The target was a CENP-V/GFA domain-containing protein from Tilletia, possibly just one domain of it.

Target sequence: MPLLGSCLCKAVQVQVADDVLPLKFAQCFCQNCATSHSAPGCIVAGMLTKFVTITGPTTEYCDLETDSGKAVKRAFCPTCGTPIRSWPEIHPEVTALRGGLFARSSAAEDTAQKRGHDFVFSAPVEEMYTERRERQFPWLAAQSGAKQWARKGDY

Starting minibinder: GKDVNSEEFGKVLREATYEAYNAVEDNDADKILAFVKSRLEENGYTEATDEALRKGIKETRAMPF

Here is the predicted structure of the unmutated complex.
């Protein structure tokens, strides 16, 4: 069964193929993620783009001010502003899908016993840019059991 | 072996990297490297060093952020 997600207004629909389920999440504390999501640490899942189907209207921002110096495309819903995914402009076969898309999703039957019918997010296996978390969000604790990457290039 | 500086090598490396992160439950760096090396060898790429692969894997992981 594929995993389904959507933006806030539901005009954008997302389907994740079984091939990459269950999703593994990372939490990114970089400033770009904090700014684009207005939140300390965005939940993301990296995967090959061929496993994601996105339907509905999206707008893309080409972000040239990245740590790598290479353009990152950022897609969002033009109606409600929900971030959808980001990807490197020159290598569109990889994508970082935004975990918030699944906040309103139903659980698969085999996981429903834990949280009723809600989709349950697995704990992030990595935290990225944790130096930024420590500097700007010092009240947040490191997640136990996740790999910790202080800055780009550490992982 | 095949040319490890080609654009085709880069594509195989990027695909293998994301396949590895999907398959390796705990994202252990040595298990990720072993997985990527195995996929590269299946595609005829046998001459990349562990140091170069670790660098390429790190760069690939960061690309969509």
């Amino acid at each position: 069964m594929p995993l389904l997600g959507s933006c806030l207004c539901k005009a954008v629909q997302v389907q994740v193929a079984d091939d990459v389920l269950p999703l593994k999440f990372a939490q990114c504390f970089c400033q770009n993620c904090a700014t684009s999501h207005s939140a300390p640490g965005c939940i993301v899942a990296g995967m090959l783009t061929k496993f994601v189907t996105i339907t509905g209207p999206t707008t893309e921002y080409c972000d040239l001010e990245t740590d790598s110096g290479k353009a990152v495309k950022r897609a969002f819903c033009p109606t409600c502003g929900t971030p959808i995914r980001s990807w490197p402009e020159i290598h569109p076969e990889v994508t970082a899908l935004r975990g918030g898309l699944f906040a309103r999703s139903s659980a698969a039957e085999d996981t429903a016993q834990k949280r009723g019918h809600d989709f349950v997010f697995s704990a992030p296996v990595e935290e990225m840019y944790t130096e930024r978390r420590e500097r700007q969000f010092p009240w947040l604790a490191a997640q136990s059991g996740a790999k910790q990457w202080a800055r780009k290039g550490d992982y | 072996g095949k040319d490890v500086n080609s654009e085709e090598f880069g594509k195989v490396l990027r695909e293998a990297t994301y396949e590895a992160y999907n398959a390796v439950e705990d994202n252990d760096a040595d298990k990720i490297l072993a997985f990527v090396k195995s996929r590269l060898e299946e595609n005829g790429y046998t001459e990349a060093t562990d140091e170069a692969l670790r660098k390429g894997i790190k760069e690939t992981r960061a690309m969509p952020f």

All structures here were modelled, and every statement about binding is a prediction from those models, not a measurement.

## Round 1: E15I, E19A, K58L, P64L

In the binder's first helix, Glu15 rested against the target's Leu48 and Glu19 grazed it. Lys58, in the third helix, met target Tyr155. Pro64, in the tail, lay on target Thr95 and Ala96, with a backbone hydrogen bond to Ser86.

Relative to the starting design, these mutations were predicted to weaken the interaction and were dropped. Ile15 kept Leu48, Ala19 lost touch, and Leu58 moved to target Trp149. Leu64 added target Pro88 and Val94 but lost the hydrogen bond. The extra greasy contact apparently did not cover the losses.

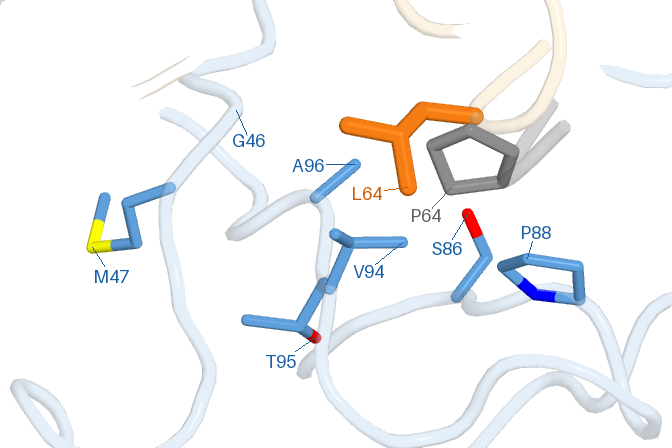
P64L near target Ser86, Pro88, Val94 and Ala96, with the old side chain gray, the new one orange and target residues blue. Throughout, dashed lines are the polar contacts of just the one model drawn; only those that persist from model to model count as bonds in the text.

## Round 2: F65N

The binder's last residue, Phe65, sat against the target's Cys28, Val44, Ala96 and Met128, its backbone bonded to Arg74.

The predicted call was no real change in binding, so the start remained the current lead. Asn65 shifted to target Cys30 and made a backbone hydrogen bond to Asn32, while binder Pro64 gained target Val72 and Trp87. The tail seemed to have an alternative, comparable resting place.

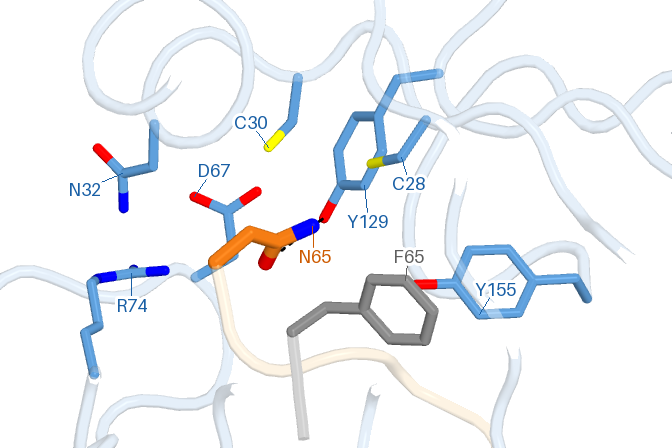
F65N near target Cys28, Cys30, Asn32 and Arg74.

## Round 3: N27K, F65L

Binder Asn27, in the loop after the first helix, hydrogen-bonded to the target's Lys24 and Glu126. Phe65 occupied the patch around target Cys28.

This variant was a weaker predicted binder than the current lead and was discarded. Leu65 kept most of the phenylalanine's contacts. Lys27 lost both hydrogen bonds and put a positive charge beside target Lys24, making repulsion a plausible, though unisolated, cause.

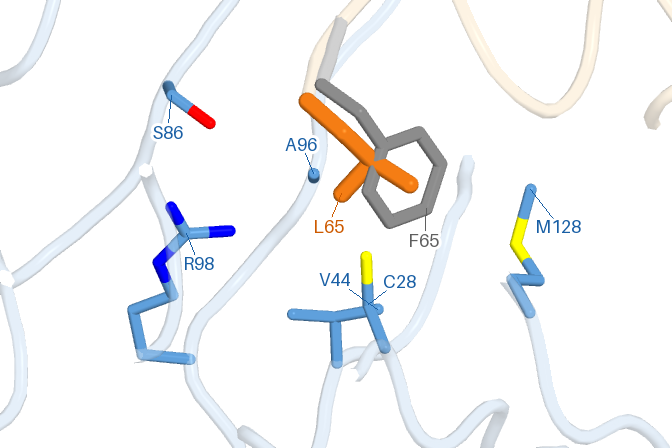
F65L near target Cys28, Val44, Ala96 and Met128.

## Round 4: V24S, P64R

The backbone of binder Val24, in the same loop, bonded to the target's Lys24. Pro64 lay on target Thr95 and Ala96.

Relative to the current lead, the pair weakened the modelled interaction and was not kept. Both backbone hydrogen bonds survived, but Arg64 lost Thr95. A charged side chain may suit this largely nonpolar patch poorly, although Ser24 could also have been responsible.

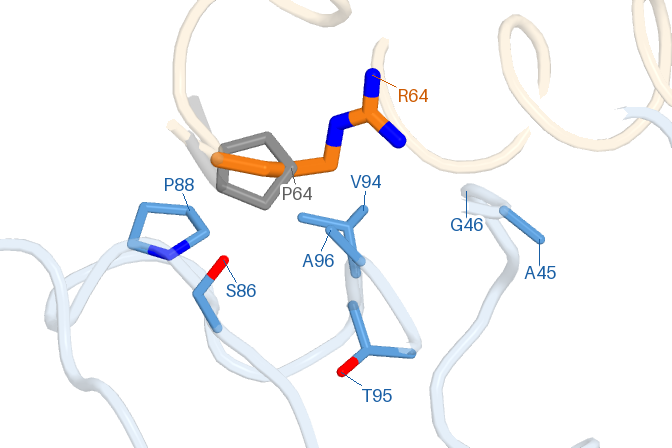
P64R near target Ser86, Val94, Thr95 and Ala96.

## Round 5: N22Y, P64F

Binder Asn22, late in the first helix, touched the target's Val20 and hydrogen-bonded to the backbone of Asp19. Pro64 still sat on target Thr95 and Ala96.

The prediction was enhanced binding, and this became the current lead. Tyr22 spread across target Val20, Leu23, Lys24 and Met47 and bonded to the Gly46 backbone. Phe64 added target Trp87, Pro88 and Val94. The rings probably covered nonpolar surface that the smaller residues had left open.

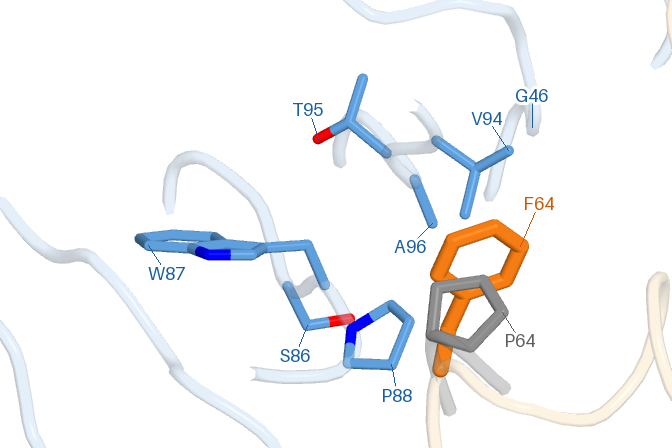
P64F near target Trp87, Pro88, Val94, Thr95 and Ala96.

## Round 6: A62S, F65N

Binder Ala62, in the third helix, touched the target's Tyr155. Phe65 now contacted target Cys28, Cys33, Val44 and Met128.

As a variant of the current lead, this was predicted to bind about equally well, so the lead stayed. Ser62 kept Tyr155. Asn65 moved to target Cys30 and Tyr129, with hydrogen bonds to Asn32, Asp67 and Tyr155. Polar contacts apparently compensated for the missing ring.

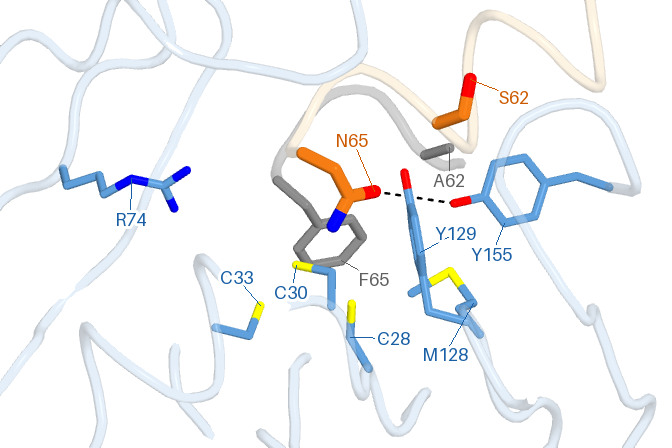
F65N and A62S near target Cys28, Cys30, Tyr129 and Tyr155.

## Round 7: D26N

Binder Asp26, in the loop after the first helix, had no lasting contact with the target.

Relative to the current lead, D26N weakened the predicted interaction and was dropped. Asn26 made no contact either, while binder Lys58 lost target Trp149 and binder Glu59 lost target Tyr155. Local contacts don't explain this; the charge may have helped shape the loop.

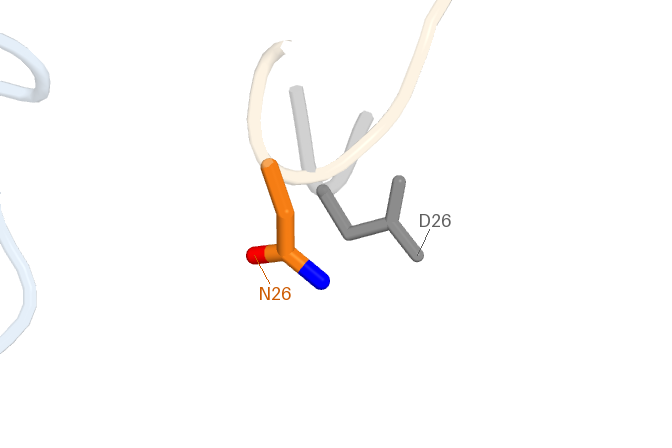
D26N, with no target residue close enough to draw.

## Round 8: Y22N

Binder Tyr22 covered the target's Val20, Leu23, Lys24 and Met47 and bonded to the Gly46 backbone.

The predicted call for this reversion was reduced binding, so tyrosine stayed. Asn22 retained only Val20, and neighboring binder Tyr21 lost target Lys24 and Val125. This isolated a contribution from Tyr22, probably through its reach and hydroxyl, but left the share of Phe64 unknown.

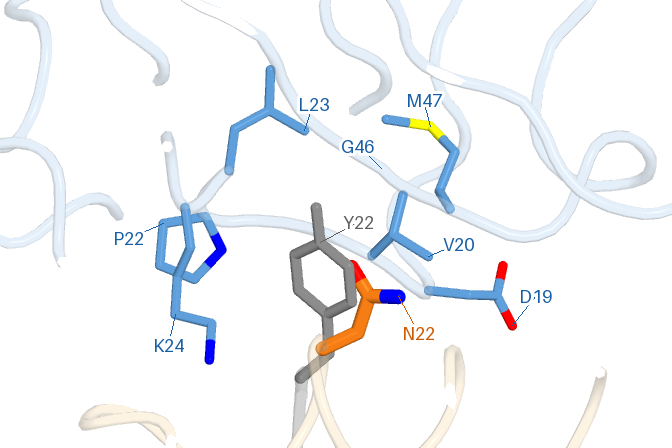
Y22N near target Val20, Leu23, Lys24, Gly46 and Met47.

## Round 9: T17V, Y22N, K58R, F64P

Binder Thr17, in the first helix, made no consistent contact. Tyr22 covered the patch around target Met47, Lys58 met target Trp149 and Tyr155, and Phe64 spanned target Trp87 through Pro88 and Val94 through Ala96.

This variant was expected to bind more weakly than the current lead and was set aside. Val17 stayed uninvolved, and Arg58 reached target Gly153 through Tyr155. Asn22 and Pro64 both covered less surface. Losing Tyr22 could have been enough, so the other mutations were hard to judge.

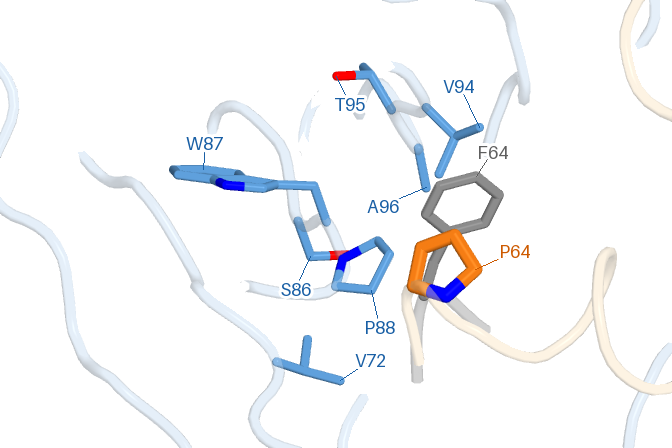
F64P near target Trp87, Pro88, Val94 and Ala96.

## Round 10: K58R, A62S, M63L, F65N

Binder Lys58 and Ala62 both met the target's Tyr155, with Lys58 also on Trp149. In the tail, Met63 touched target Pro88 and His91, and Phe65 sat by target Cys28 and Met128.

Relative to the current lead, the set strengthened the modelled interaction, and all four mutations were carried forward. Arg58 lay against Tyr155, Ser62 added target Lys152, Leu63 kept the methionine's partners, and Asn65 moved to target Cys30 and Tyr129. Since A62S with F65N had been neutral, the gain probably involved Arg58, Leu63 or the combination. The contacts did not settle which.

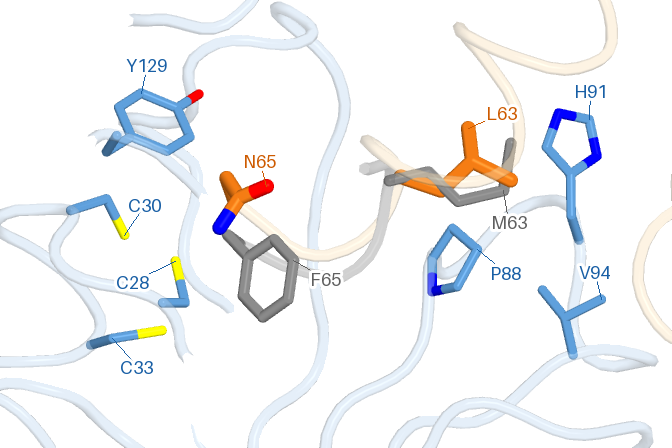
F65N and M63L near target Cys30, Pro88, His91 and Tyr129.

## Round 11: R61K

Binder Arg61, in the third helix, formed a salt bridge with the target's Glu126.

Predicted binding was essentially unchanged, and the lead kept arginine. Lys61 made the same salt bridge, suggesting that either positive side chain could serve.

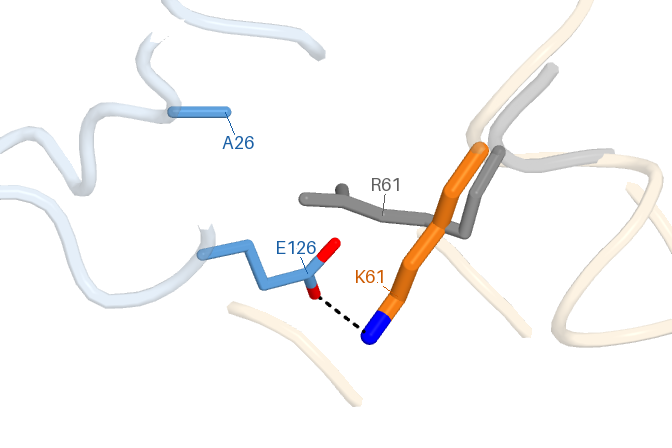
R61K near target Ala26 and Glu126.

## Round 12: E15N, N65L

Binder Glu15 rested on the target's Leu48. Asn65 touched target Cys30 and Tyr129, with a backbone bond to Asn32.

This variant was a far weaker predicted binder than the current lead and was dropped. Asn15 only brushed target Leu48 and Glu93. Leu65 settled against target Cys28 and Met128, and binder Phe64 lost target Trp87, Pro88 and Val94. Both the helix and the tail may have been unseated.

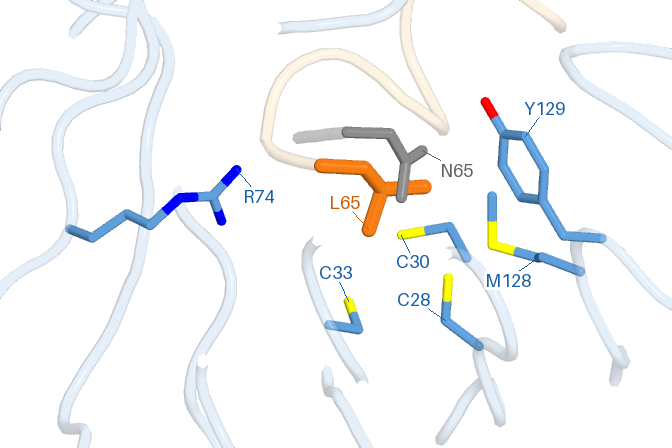
N65L near target Cys28, Cys30, Met128 and Tyr129.

## Round 13: E15D

Binder Glu15, which lay against the target's Leu48, was shortened by one carbon with its charge intact.

Relative to the current lead, E15D weakened the computed interaction, so glutamate stayed. Aspartate, like asparagine, hardly reached Leu48, and binder Lys11 lost target Glu93. Length probably mattered here. Isoleucine had kept the contact in round 1, but other mutations obscured its effect.

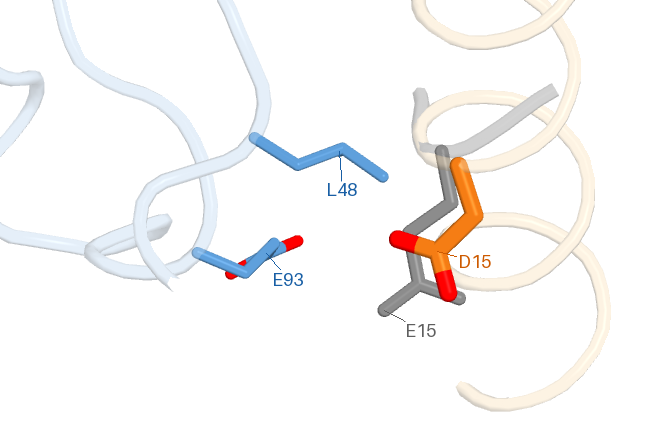
E15D near target Leu48 and Glu93.

## Round 14: Y18Q

Binder Tyr18, in the first helix, lay across the target's Gly46, Met47, Leu48 and Val94.

The predicted call was reduced binding, and tyrosine was retained. Gln18 lost Gly46 but kept the rest. A flexible polar chain probably covered this nonpolar strand surface less well than a flat ring.

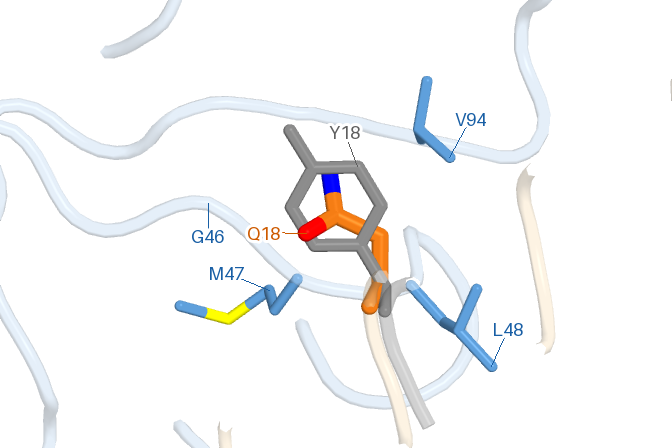
Y18Q near target Gly46, Met47, Leu48 and Val94.

## Round 15: Y21V

Binder Tyr21, late in the first helix, now engaged the target's Lys24 only through a backbone hydrogen bond.

This variant was a stronger predicted binder and became the current lead. Val21 kept the bond and nestled against Lys24, while binder Tyr22 gained a hydrogen bond to that lysine's backbone. Although binder Glu25 and Asn27 lost their bonds to it, the smaller side chain may have let the helix seat better.

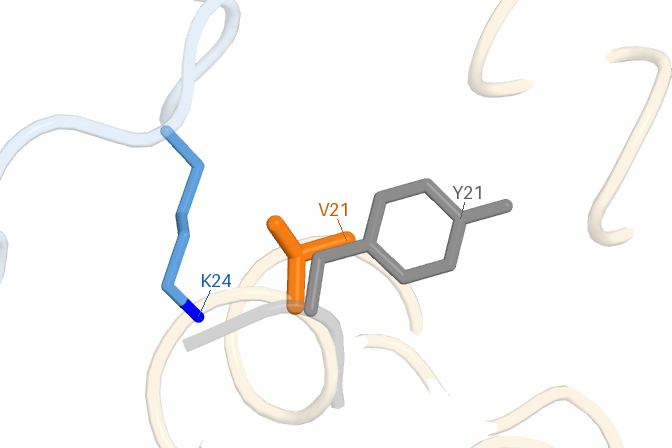
Y21V beside target Lys24.

## Round 16: Y18M, R58M

Binder Tyr18 covered the target's Gly46 through Leu48 and Val94. Arg58 now formed a salt bridge with target Glu126 and touched Trp149 and Tyr155.

Relative to the current lead, the pair was predicted to weaken the interaction and was not kept. Met18 held the same partners, but Met58 retained only Tyr155, and binder Tyr22 lost target Met47. The missing salt bridge, the missing ring or both could have been responsible.

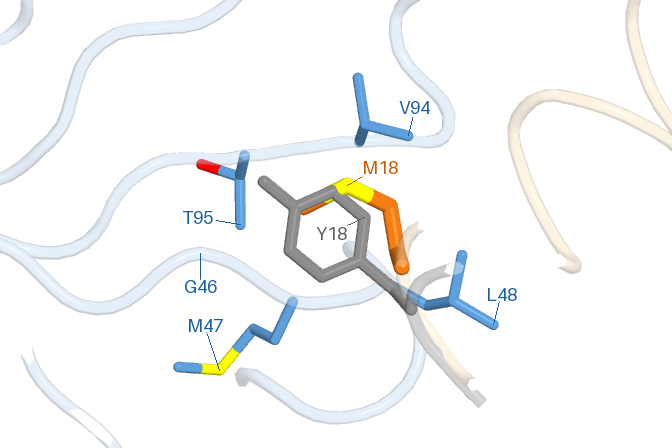
Y18M near target Gly46, Met47, Leu48 and Val94.

## Round 17: V24R

Binder Val24 contacted the target's Lys24 through a backbone hydrogen bond.

The prediction was sharply reduced binding, so valine stayed. Arg24 only skimmed the lysine, binder Val21 lost it altogether, and binder Tyr18 lost target Leu48. Added bulk and positive charge may have disturbed the loop; serine in round 4 had at least preserved the backbone bond.

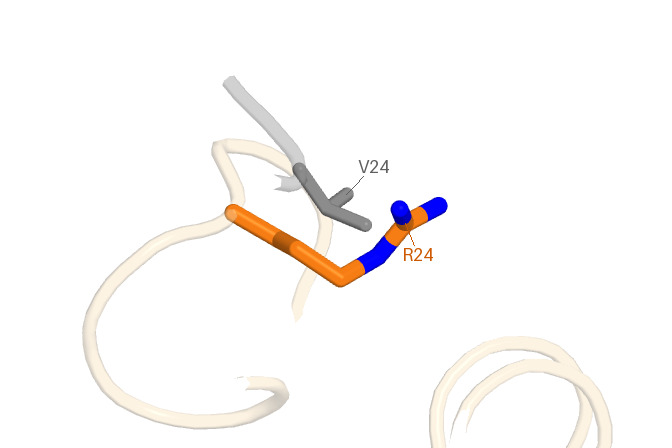
V24R, with no target residue near enough to show.

## Round 18: E25F

Binder Glu25, in the same loop, made only glancing contact with the target's Lys24.

This variant was predicted to bind far more weakly than the current lead and was dropped. The model could not place it reliably on the target, so no new contacts could be read. Losing a negative charge near Lys24, or exposing a greasy ring, might have contributed.

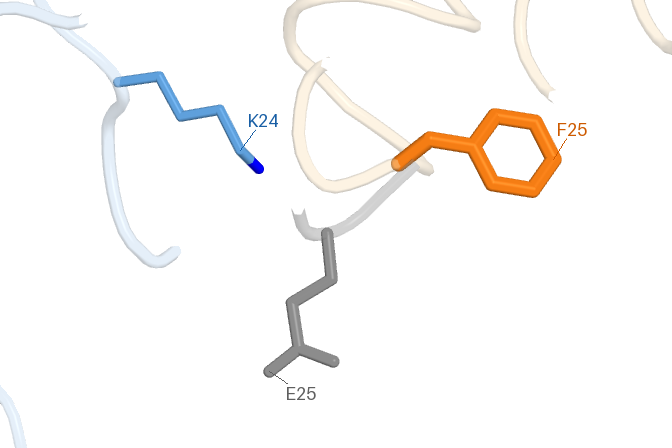
E25F beside target Lys24.

## What this target wants

The best design was the round 15 lead, carrying Y21V, N22Y, K58R, A62S, M63L, P64F and F65N. Its predicted binding was far better than the start's, and its interface was modelled with confidence.

Final sequence: GKDVNSEEFGKVLREATYEAVYAVEDNDADKILAFVKSRLEENGYTEATDEALRKGIRETRSLFN

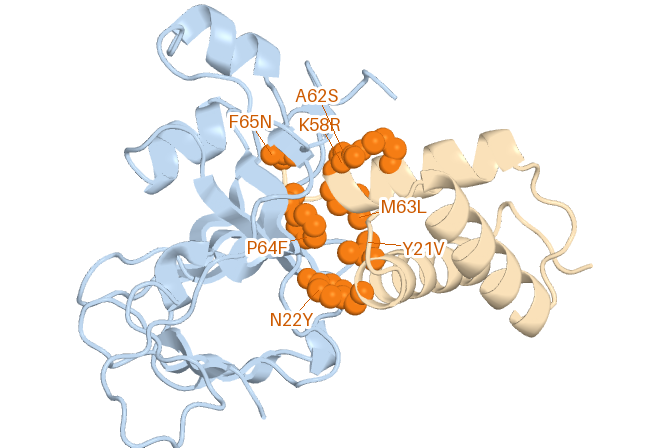
The final complex, with the target pale blue, the binder pale orange and side chains that differ from the start as orange spheres.

The predictions favored tyrosines at binder positions 18 and 22, covering the nonpolar surface around target Met47, with a compact valine at 21 and a glutamate at 15 long enough to reach target Leu48. Binder Arg14 held target His91 and Glu93 in both the first and final designs but was never varied.

At the binder's other end, the favored design had Arg58 near target Glu126 and Tyr155, Leu63 on target Pro88 and His91, and Phe64 across target Trp87, Val94 and Ala96, though none was tested alone. Position 61 accepted arginine or lysine, and 65 accepted phenylalanine or asparagine.

The predictions disfavored short polar residues at binder positions 15 and 22, and glutamine at 18. They also argued for leaving binder Val24, Glu25 and Asp26 alone, and against adding positive charge to that loop beside the target's Lys24.